# An antibody Fv against a HicB family antitoxin

The target was a HicB family antitoxin, or possibly one domain of it, from a type II toxin-antitoxin system of Selenomonadaceae. Its site comprised a set of strands, a neighbouring helical surface and surrounding loops, with acidic residues scattered among neutral polar and hydrophobic ones.

Target sequence: MSHRFFSPAIFDPEDIGFSVYIPDTPGCMTQGDTMEEGMHMAQDAIELMLEDKRPDQYPKPSTPEVLEITGRQFVKIIKCNM

Starting Fv: VH: QVQLQESGPGLVKPSETLSLTCTVSGFSVRGSILHWVRQAPGKGLEWLGVIDGKGKTLYNTPFTSRLTISVDTSKNQFSLKLSSVTAADTAVYYCARLRRRTLDHWGQGTLVTVSS VL: EIVLTQSPDFQSVTPKEKVTITCRASQSVKSQLHWYQQKPDQSPKLLIKHASTLESGIPSRFSGSGSGTDFTLTINSLEAEDAATYYCQQSIIMPLTFGQGTKLEIK

Here is the predicted structure of the unmutated complex.
Amino acid sequence: MSHRFFSPAIFDPEDIGFSVYIPDTPGCMTQGDTMEEGMHMAQDAIELMLEDKRPDQYPKPSTPEVLEITGRQFVKIIKCNM
Amino acid sequence: QVQLQESGPGLVKPSETLSLTCTVSGFSVRGSILHWVRQAPGKGLEWLGVIDGKGKTLYNTPFTSRLTISVDTSKNQFSLKLSSVTAADTAVYYCARLRRRTLDHWGQGTLVTVSS
Amino acid sequence: EIVLTQSPDFQSVTPKEKVTITCRASQSVKSQLHWYQQKPDQSPKLLIKHASTLESGIPSRFSGSGSGTDFTLTINSLEAEDAATYYCQQSIIMPLTFGQGTKLEIK
């Protein structure tokens, strides 16, 4: 029925809000005016990008420690309801 | 106020590289997200790609091998290069700023014709 | 990729009439659906953002509604200056995609 999936997302501050990148879901990039909005936009994008995949086809989430973070970037964990 | 202006050669020969500049004013390219969109004569809008304030890009799938979008913070400019052009690349090219998840300001557009 | 299909492709309308344009998405875009107006030889202009929010400076005769897959742009009392092509656009995932356009002309 539903399936929980957790993915790291890299938040990169812009002049207004954040660019948000999902390193483990290629082509999954979004934007939010606040951190909370960015987390919601990331969840929506991931859920949609993976909608047609079975759980065994989901990309394996990276741990935050292995992600390359530069400057003022930071990582948030996105909870997806699949 | 906020203004975007595309510029570049209006005529490009087949197989050559189309090269455009988007000059912006009223905001800094640093910390800004910019999209390129094109429109063939009499046709609809086609998204080409995006660049963020740090130079990270994402391109539409048909263009991944031919398209380069870049930013020059010292000139407050974005650039687009499309290699190996054909007549199918004839279009008006727009740059547009993303704010609040919308393309809120567009340049006036520049027509590029691909012809021998 | 999310395909947006507009209806109608073309409509000839009389001033002061109500005009309705629809946009159907191939997958749910929730409320991440926007409307642009493009007059001849001009760049697109943002009208409606996030399905129903009117952009600053846009006349109140324009309104938008819908969520998920079915969206509507309404012009409640058409004016001559509203002759243009209208596009819907989704921003829930990249690539960003546009509807094919709806051209409105004045009778």

All structures and binding effects described here were computed, and none was measured. Residues are numbered sequentially along each chain, without an antibody numbering scheme. Binder residues are labelled VH or VL, and unlabelled residues belong to the target. Each trial was compared with the parent sequence, the best design up to that point.

## Trial 1. VH 53 and 101, VL 93

Per the model, VH p.Gly53Asn, VH p.Arg101Gln and VL p.Ile93Thr together probably impaired recognition severely, and the parent sequence was kept.

VH Arg101 had formed a salt bridge with Glu37 and lain against Met41, while its backbone hydrogen-bonded to Gln31. VL Ile93 had covered Ala45 and Leu48, and VH Gly53 had only grazed Glu14. The variant could not be placed reliably on the target. Lost charge and lost hydrophobic surface were both plausible causes.

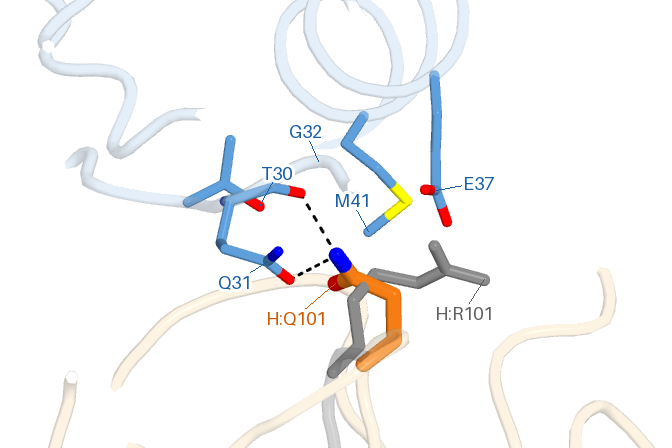
VH p.Arg101Gln is shown near Gln31, Glu37 and Met41, with the old side chain gray, the new one orange and target residues blue. Throughout, dashed lines are the polar contacts of just the one model drawn; the description keeps to bonds found in a majority of the models.

## Trial 2. VH 52, 56 and 100

The predicted outcome of VH p.Asp52Asn, VH p.Lys56Pro and VH p.Arg100Gly for engagement of the target was a large loss, and none was retained.

VH Asn52 removed a negative charge from beside Asp12 and Glu14 and hydrogen-bonded to Ser19 instead of Tyr21. VH Pro56 kept contact with Tyr21 and reached Met29. However, VH Gly100 gave up the salt bridge to Asp33, and VH Gly31 lost its backbone hydrogen bond with Asp15. These losses may have outweighed any relief of repulsion.

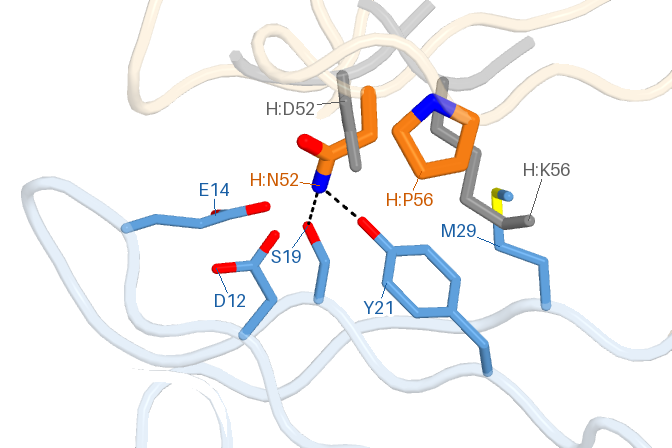
VH p.Asp52Asn and VH p.Lys56Pro are shown with Asp12, Glu14, Ser19, Tyr21 and Met29.

## Trial 3. VH 99

Once VH p.Arg99Gln was introduced, the result was an improvement in predicted binding, and the variant became the parent sequence.

Both arginine and glutamine rested against Ile16 from this CDR-H3 position, so the contacts did not explain the gain. The arginine had made no salt bridge, which suggested that its charge was dispensable.

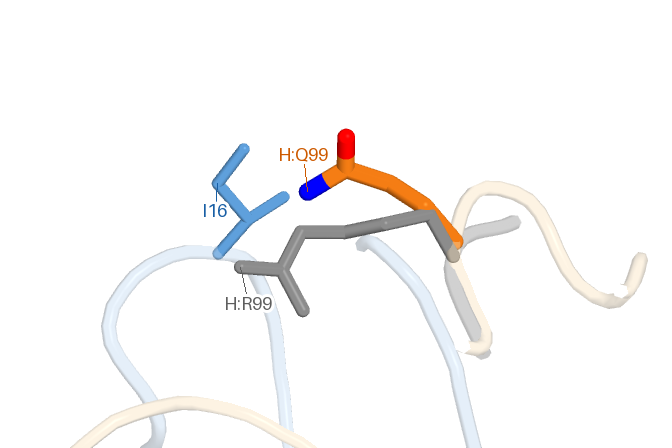
VH p.Arg99Gln is shown beside Ile16.

## Trial 4. VH 58 and 100, VL 30

With VH p.Leu58His, VH p.Arg100Asn and VL p.Lys30His, modelled binding weakened sharply, and the parent sequence stood.

VH Leu58 had lain against Gly27 and Met29, VH Arg100 had touched Asp33, and VL Lys30 had formed a salt bridge with Asp44. No dependable arrangement emerged for the variant. Removing positive charges beside carboxylates could have been costly, as could placing a polar ring against methionine.

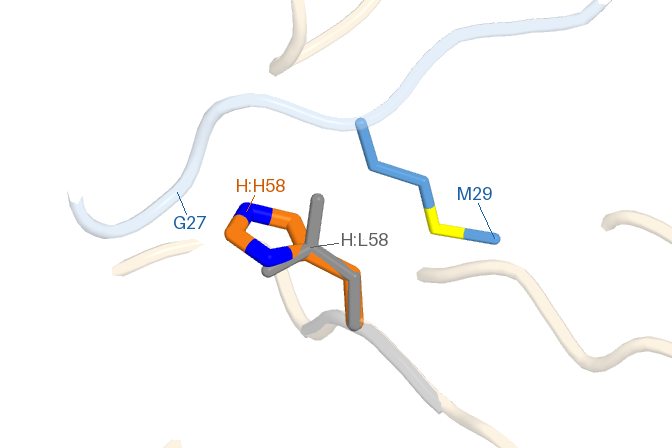
VH p.Leu58His is shown near Gly27 and Met29, with the variant laid onto the earlier design's pose.

## Trial 5. VL 92

In essence, VL p.Ile92Leu pushed predicted binding steeply downward, and it was not adopted.

Both isomers contacted Asp44 and Leu48 on the helical surface. Leucine branches one carbon farther from the backbone than isoleucine, but the unchanged partners offered no explanation for so large an effect.

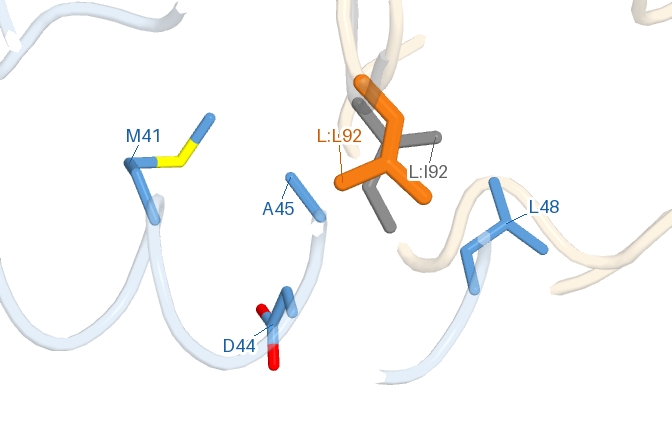
VL p.Ile92Leu is shown with Met41, Asp44, Ala45 and Leu48.

## Trial 6. VH 33, 56 and 98

Introducing VH p.Ile33Phe, VH p.Lys56Ile and VH p.Leu98Phe increased the binder's computed affinity, and all three joined VH Gln99 in the parent sequence.

VH Ile33 had touched Glu14 and Gln31, whereas VH Phe33 spread across the strand residues Ser19, Tyr21, Met29 and Gln31. VH Ile56 stayed on Tyr21. VH Phe98 stayed on Gln31 and gained a backbone hydrogen bond to it, a bond that VH Arg100 also acquired. VH Asp52 no longer lay close to Asp12 and Glu14, although VH Gly31 lost its bond with Asp15. Broad aromatic rings may have covered the strands better, but no mutation could be credited individually.

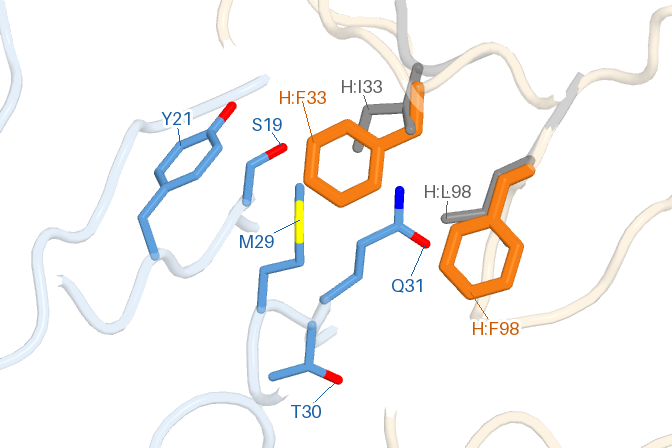
VH p.Ile33Phe and VH p.Leu98Phe are shown with Ser19, Tyr21, Met29 and Gln31, the old binder being laid onto the new pose.

## Trial 7. VH 33, 98 and 101

According to the model, VH p.Phe33Val, VH p.Phe98Ser and VH p.Arg101Tyr probably did great harm to recognition, and they were discarded.

The mutations removed both phenylalanine rings from around Gln31, along with the charge that had paired VH Arg101 with Glu37. The variant's position on the target was uncertain, so it was only an inference that valine and serine left too much of the strands uncovered.

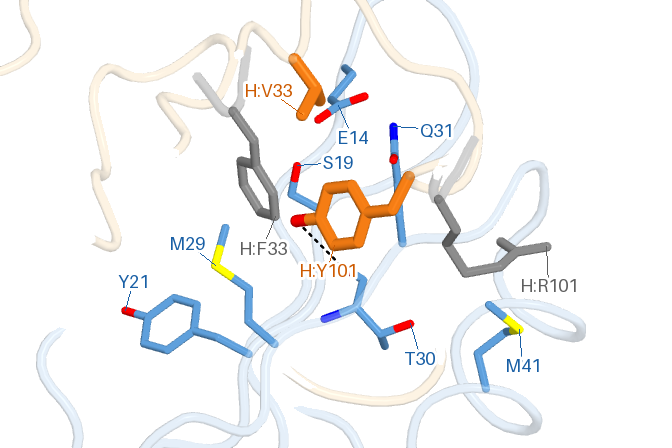
VH p.Arg101Tyr and VH p.Phe33Val are shown with Ser19, Tyr21, Met29, Gln31 and Met41.

## Trial 8. VH 33, 99 and 100

For VH p.Phe33Asn, VH p.Gln99Arg and VH p.Arg100Gly, the computed outcome was a heavy loss of engagement, leaving the parent sequence unchanged.

VH Asn33 offered a hydrogen bond to Ser19 in place of the ring's broad contact. VH Arg99 reached Ile16, whereas the glutamine had only brushed Gln31. VH Gly100 exchanged the Asp33 salt bridge for a backbone hydrogen bond to that residue, and both it and VH Phe98 lacked the earlier backbone bonds to Gln31. The new polar contacts apparently did not make up for a looser hold on the strands.

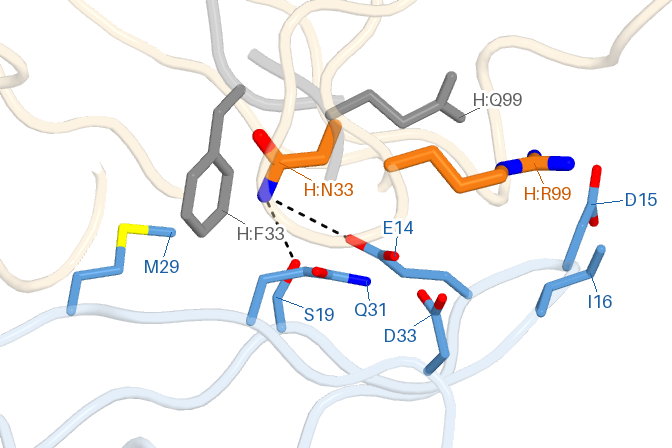
VH p.Phe33Asn and VH p.Gln99Arg are shown with Ile16, Ser19, Met29 and Gln31.

## Trial 9. VH 52 and 101, VL 92

When VH p.Asp52Phe, VH p.Arg101Asn and VL p.Ile92Leu were introduced, what followed was an improvement in modelled binding, and all three were carried forward.

VH Phe52 gave up the aspartate's hydrogen bond to Tyr21 but lay against Asp12, Ser19 and Tyr21, while VH Phe33 lost touch with Tyr21. A neutral ring plausibly suited this partly acidic patch better than a carboxylate. VH Asn101 relinquished Glu37 and Met41, kept the hydrogen bonds with Gln31 and added a bond to Thr30. VL Leu92 gained contact with Ala45, and VL Gln32 met Met41. The combination thus accommodated a leucine that had been harmful alone in trial 5.

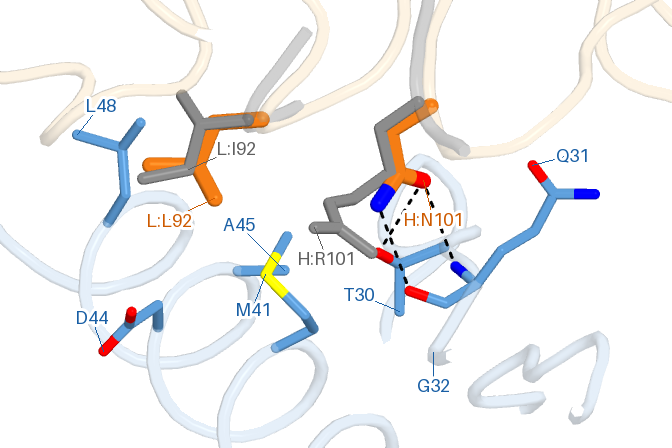
VH p.Arg101Asn and VL p.Ile92Leu are shown with Thr30, Gln31, Met41, Asp44, Ala45 and Leu48.

## Trial 10. VH 33 and 52, VL 30

With VH p.Phe33Met, VH p.Phe52Ile and VL p.Lys30Tyr, predicted binding weakened, and the variant was set aside.

Of the phenylalanines' partners, VH Met33 retained only Gln31 and VH Ile52 only Tyr21. VL Tyr30 leaned on Asp44 but could not replace the lysine's salt bridge. Hydrophobicity alone seemed insufficient to reproduce the rings' coverage, although the lost charge pair may also have mattered.

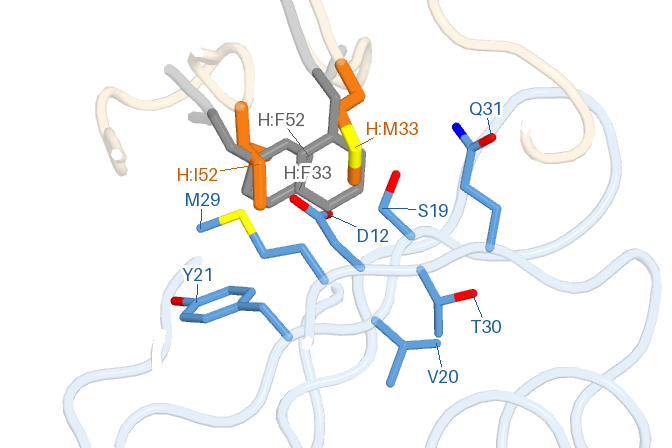
VH p.Phe33Met and VH p.Phe52Ile are shown with Asp12, Ser19, Tyr21, Met29 and Gln31.

## Trial 11. VH 33 and 98, VL 94

Taken together, VH p.Phe33Arg, VH p.Phe98Thr and VL p.Met94Leu drove computed binding far downward, and none was kept.

In the parent sequence, both rings had contacted Gln31. VL Met94 had nestled against Gly27 and Met29, with a hydrogen bond between its backbone and that of Gly27. The variant gave no trustworthy complex. A charge beside Met29, a smaller neighbour for Gln31 or a branched replacement for the flexible methionine could each have disturbed the fit.

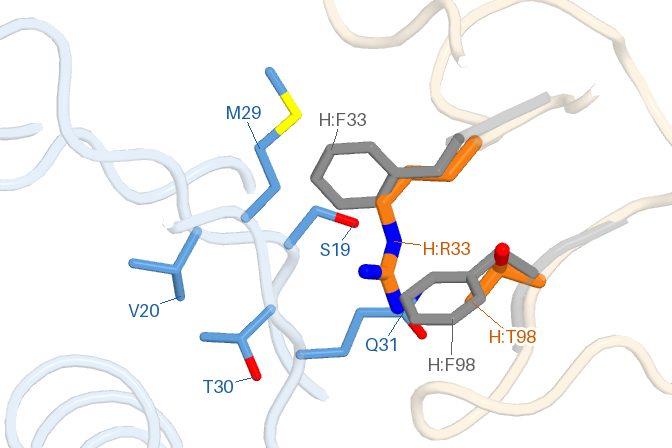
VH p.Phe33Arg and VH p.Phe98Thr are shown with Ser19, Met29 and Gln31, the variant being laid onto the earlier design's pose.

## Trial 12. VH 33 and 101, VL 92

Introducing VH p.Phe33Arg, VH p.Asn101Asp and VL p.Leu92Pro greatly decreased the expected affinity, and the parent sequence remained.

The new contacts could not be assigned with confidence. VH Arg33 again replaced the ring on the strands, and VH Asp101 lacked the amide donor that asparagine could offer near Thr30 and Gln31. VL Pro92 may have distorted CDR-L3 where leucine had met Asp44, Ala45 and Leu48.

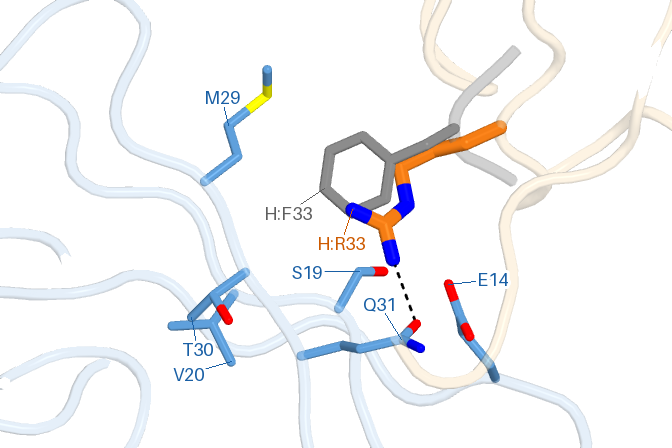
VH p.Phe33Arg is shown with Glu14, Ser19, Met29 and Gln31.

## Trial 13. VH 101

Per the model, VH p.Asn101His probably impaired recognition of the target, and asparagine was retained.

Histidine preserved the hydrogen bonds with Gln31 and reached Met41, but it lost the bond to Thr30. This isolated mutation suggested that the compact amide's polar fit was worth more here than additional contact with the helix.

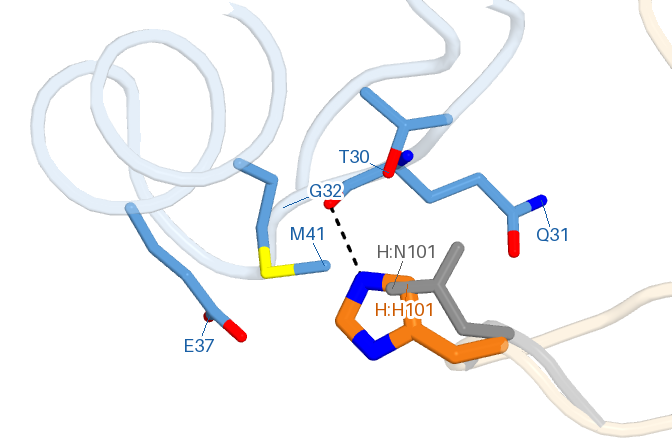
VH p.Asn101His is shown with Thr30, Gln31 and Met41.

## Trial 14. VL 92

The predicted outcome of VL p.Leu92Ile for engagement was essentially no change, so leucine stayed in the parent sequence.

Isoleucine held on to Leu48 while losing Asp44 and Ala45, which implied that the latter contacts contributed little here. Because isoleucine had been strongly preferred in trial 5, the effect of this exchange appeared to depend on the rest of the binder.

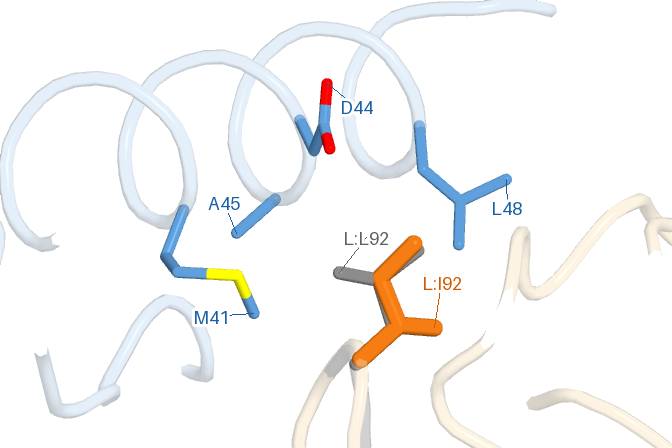
VL p.Leu92Ile is shown with Met41, Asp44, Ala45 and Leu48.

## Trial 15. VH 99, VL 92 and 94

Once VH p.Gln99Leu, VL p.Leu92Arg and VL p.Met94Ile were introduced, the result was a steep decline in modelled binding, and they were dropped.

VH Gln99 had only skimmed Glu14 and Gln31, whereas VL Leu92 had sat on the helix and VL Met94 against Gly27 and Met29. The CDR-L3 mutations were therefore the likelier causes, but the variant had no well-defined binding geometry with which to check this.

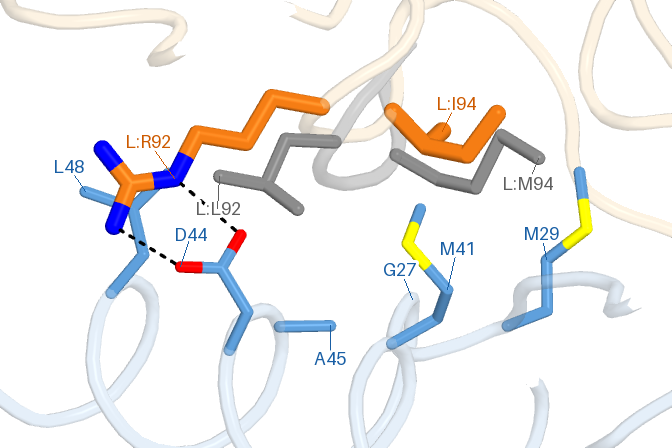
VL p.Leu92Arg and VL p.Met94Ile are shown with Gly27, Met29, Asp44, Ala45 and Leu48.

## The resulting design and the target's preferences

The best design was that of trial 9, which was predicted to bind far better than the starting Fv. It carried p.Ile33Phe, p.Asp52Phe, p.Lys56Ile, p.Leu98Phe, p.Arg99Gln and p.Arg101Asn in VH, and p.Ile92Leu in VL.

Final Fv: VH: QVQLQESGPGLVKPSETLSLTCTVSGFSVRGSFLHWVRQAPGKGLEWLGVIFGKGITLYNTPFTSRLTISVDTSKNQFSLKLSSVTAADTAVYYCARFQRNTLDHWGQGTLVTVSS VL: EIVLTQSPDFQSVTPKEKVTITCRASQSVKSQLHWYQQKPDQSPKLLIKHASTLESGIPSRFSGSGSGTDFTLTINSLEAEDAATYYCQQSLIMPLTFGQGTKLEIK

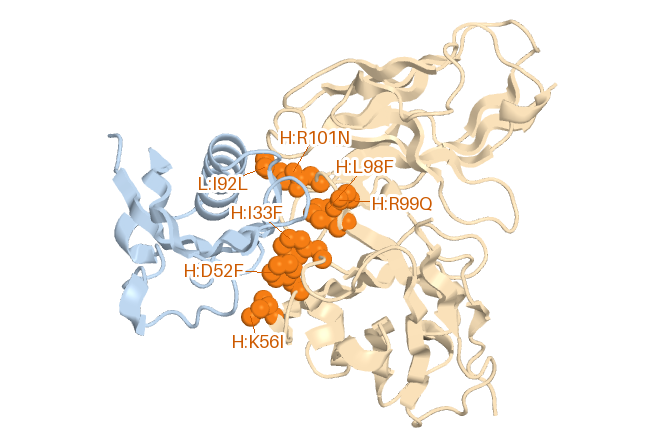
The whole final complex is shown with the target pale blue, the binder pale orange and the side chains that differ from the start as orange spheres.

On the strands, the predictions favored phenylalanines at VH 33, 52 and 98, which together covered Ser19, Tyr21, Met29 and Gln31, with aliphatic residues alongside at VH 50, 56 and 58. In CDR-H3 they favored backbone hydrogen bonds to Gln31, an asparagine at VH 101 bonded to Thr30, and glutamine over arginine at VH 99. The preferred VL surface was hydrophobic, with VL 92 and 93 on the helix around Leu48 and VL Met94 against Gly27 and Met29. Positive charge was favored where it had a partner, at VH Arg100 with Asp33 and VL Lys30 with Asp44, although the salt bridge to Glu37 proved replaceable.

The predictions disfavored exchanging the rings for smaller, polar or charged side chains, removing the charges at VH 100 and VL 30, and placing proline or arginine at VL 92. Most of these preferences were inferred from combined mutations, since only VH 99, VH 101 and VL 92 were varied alone.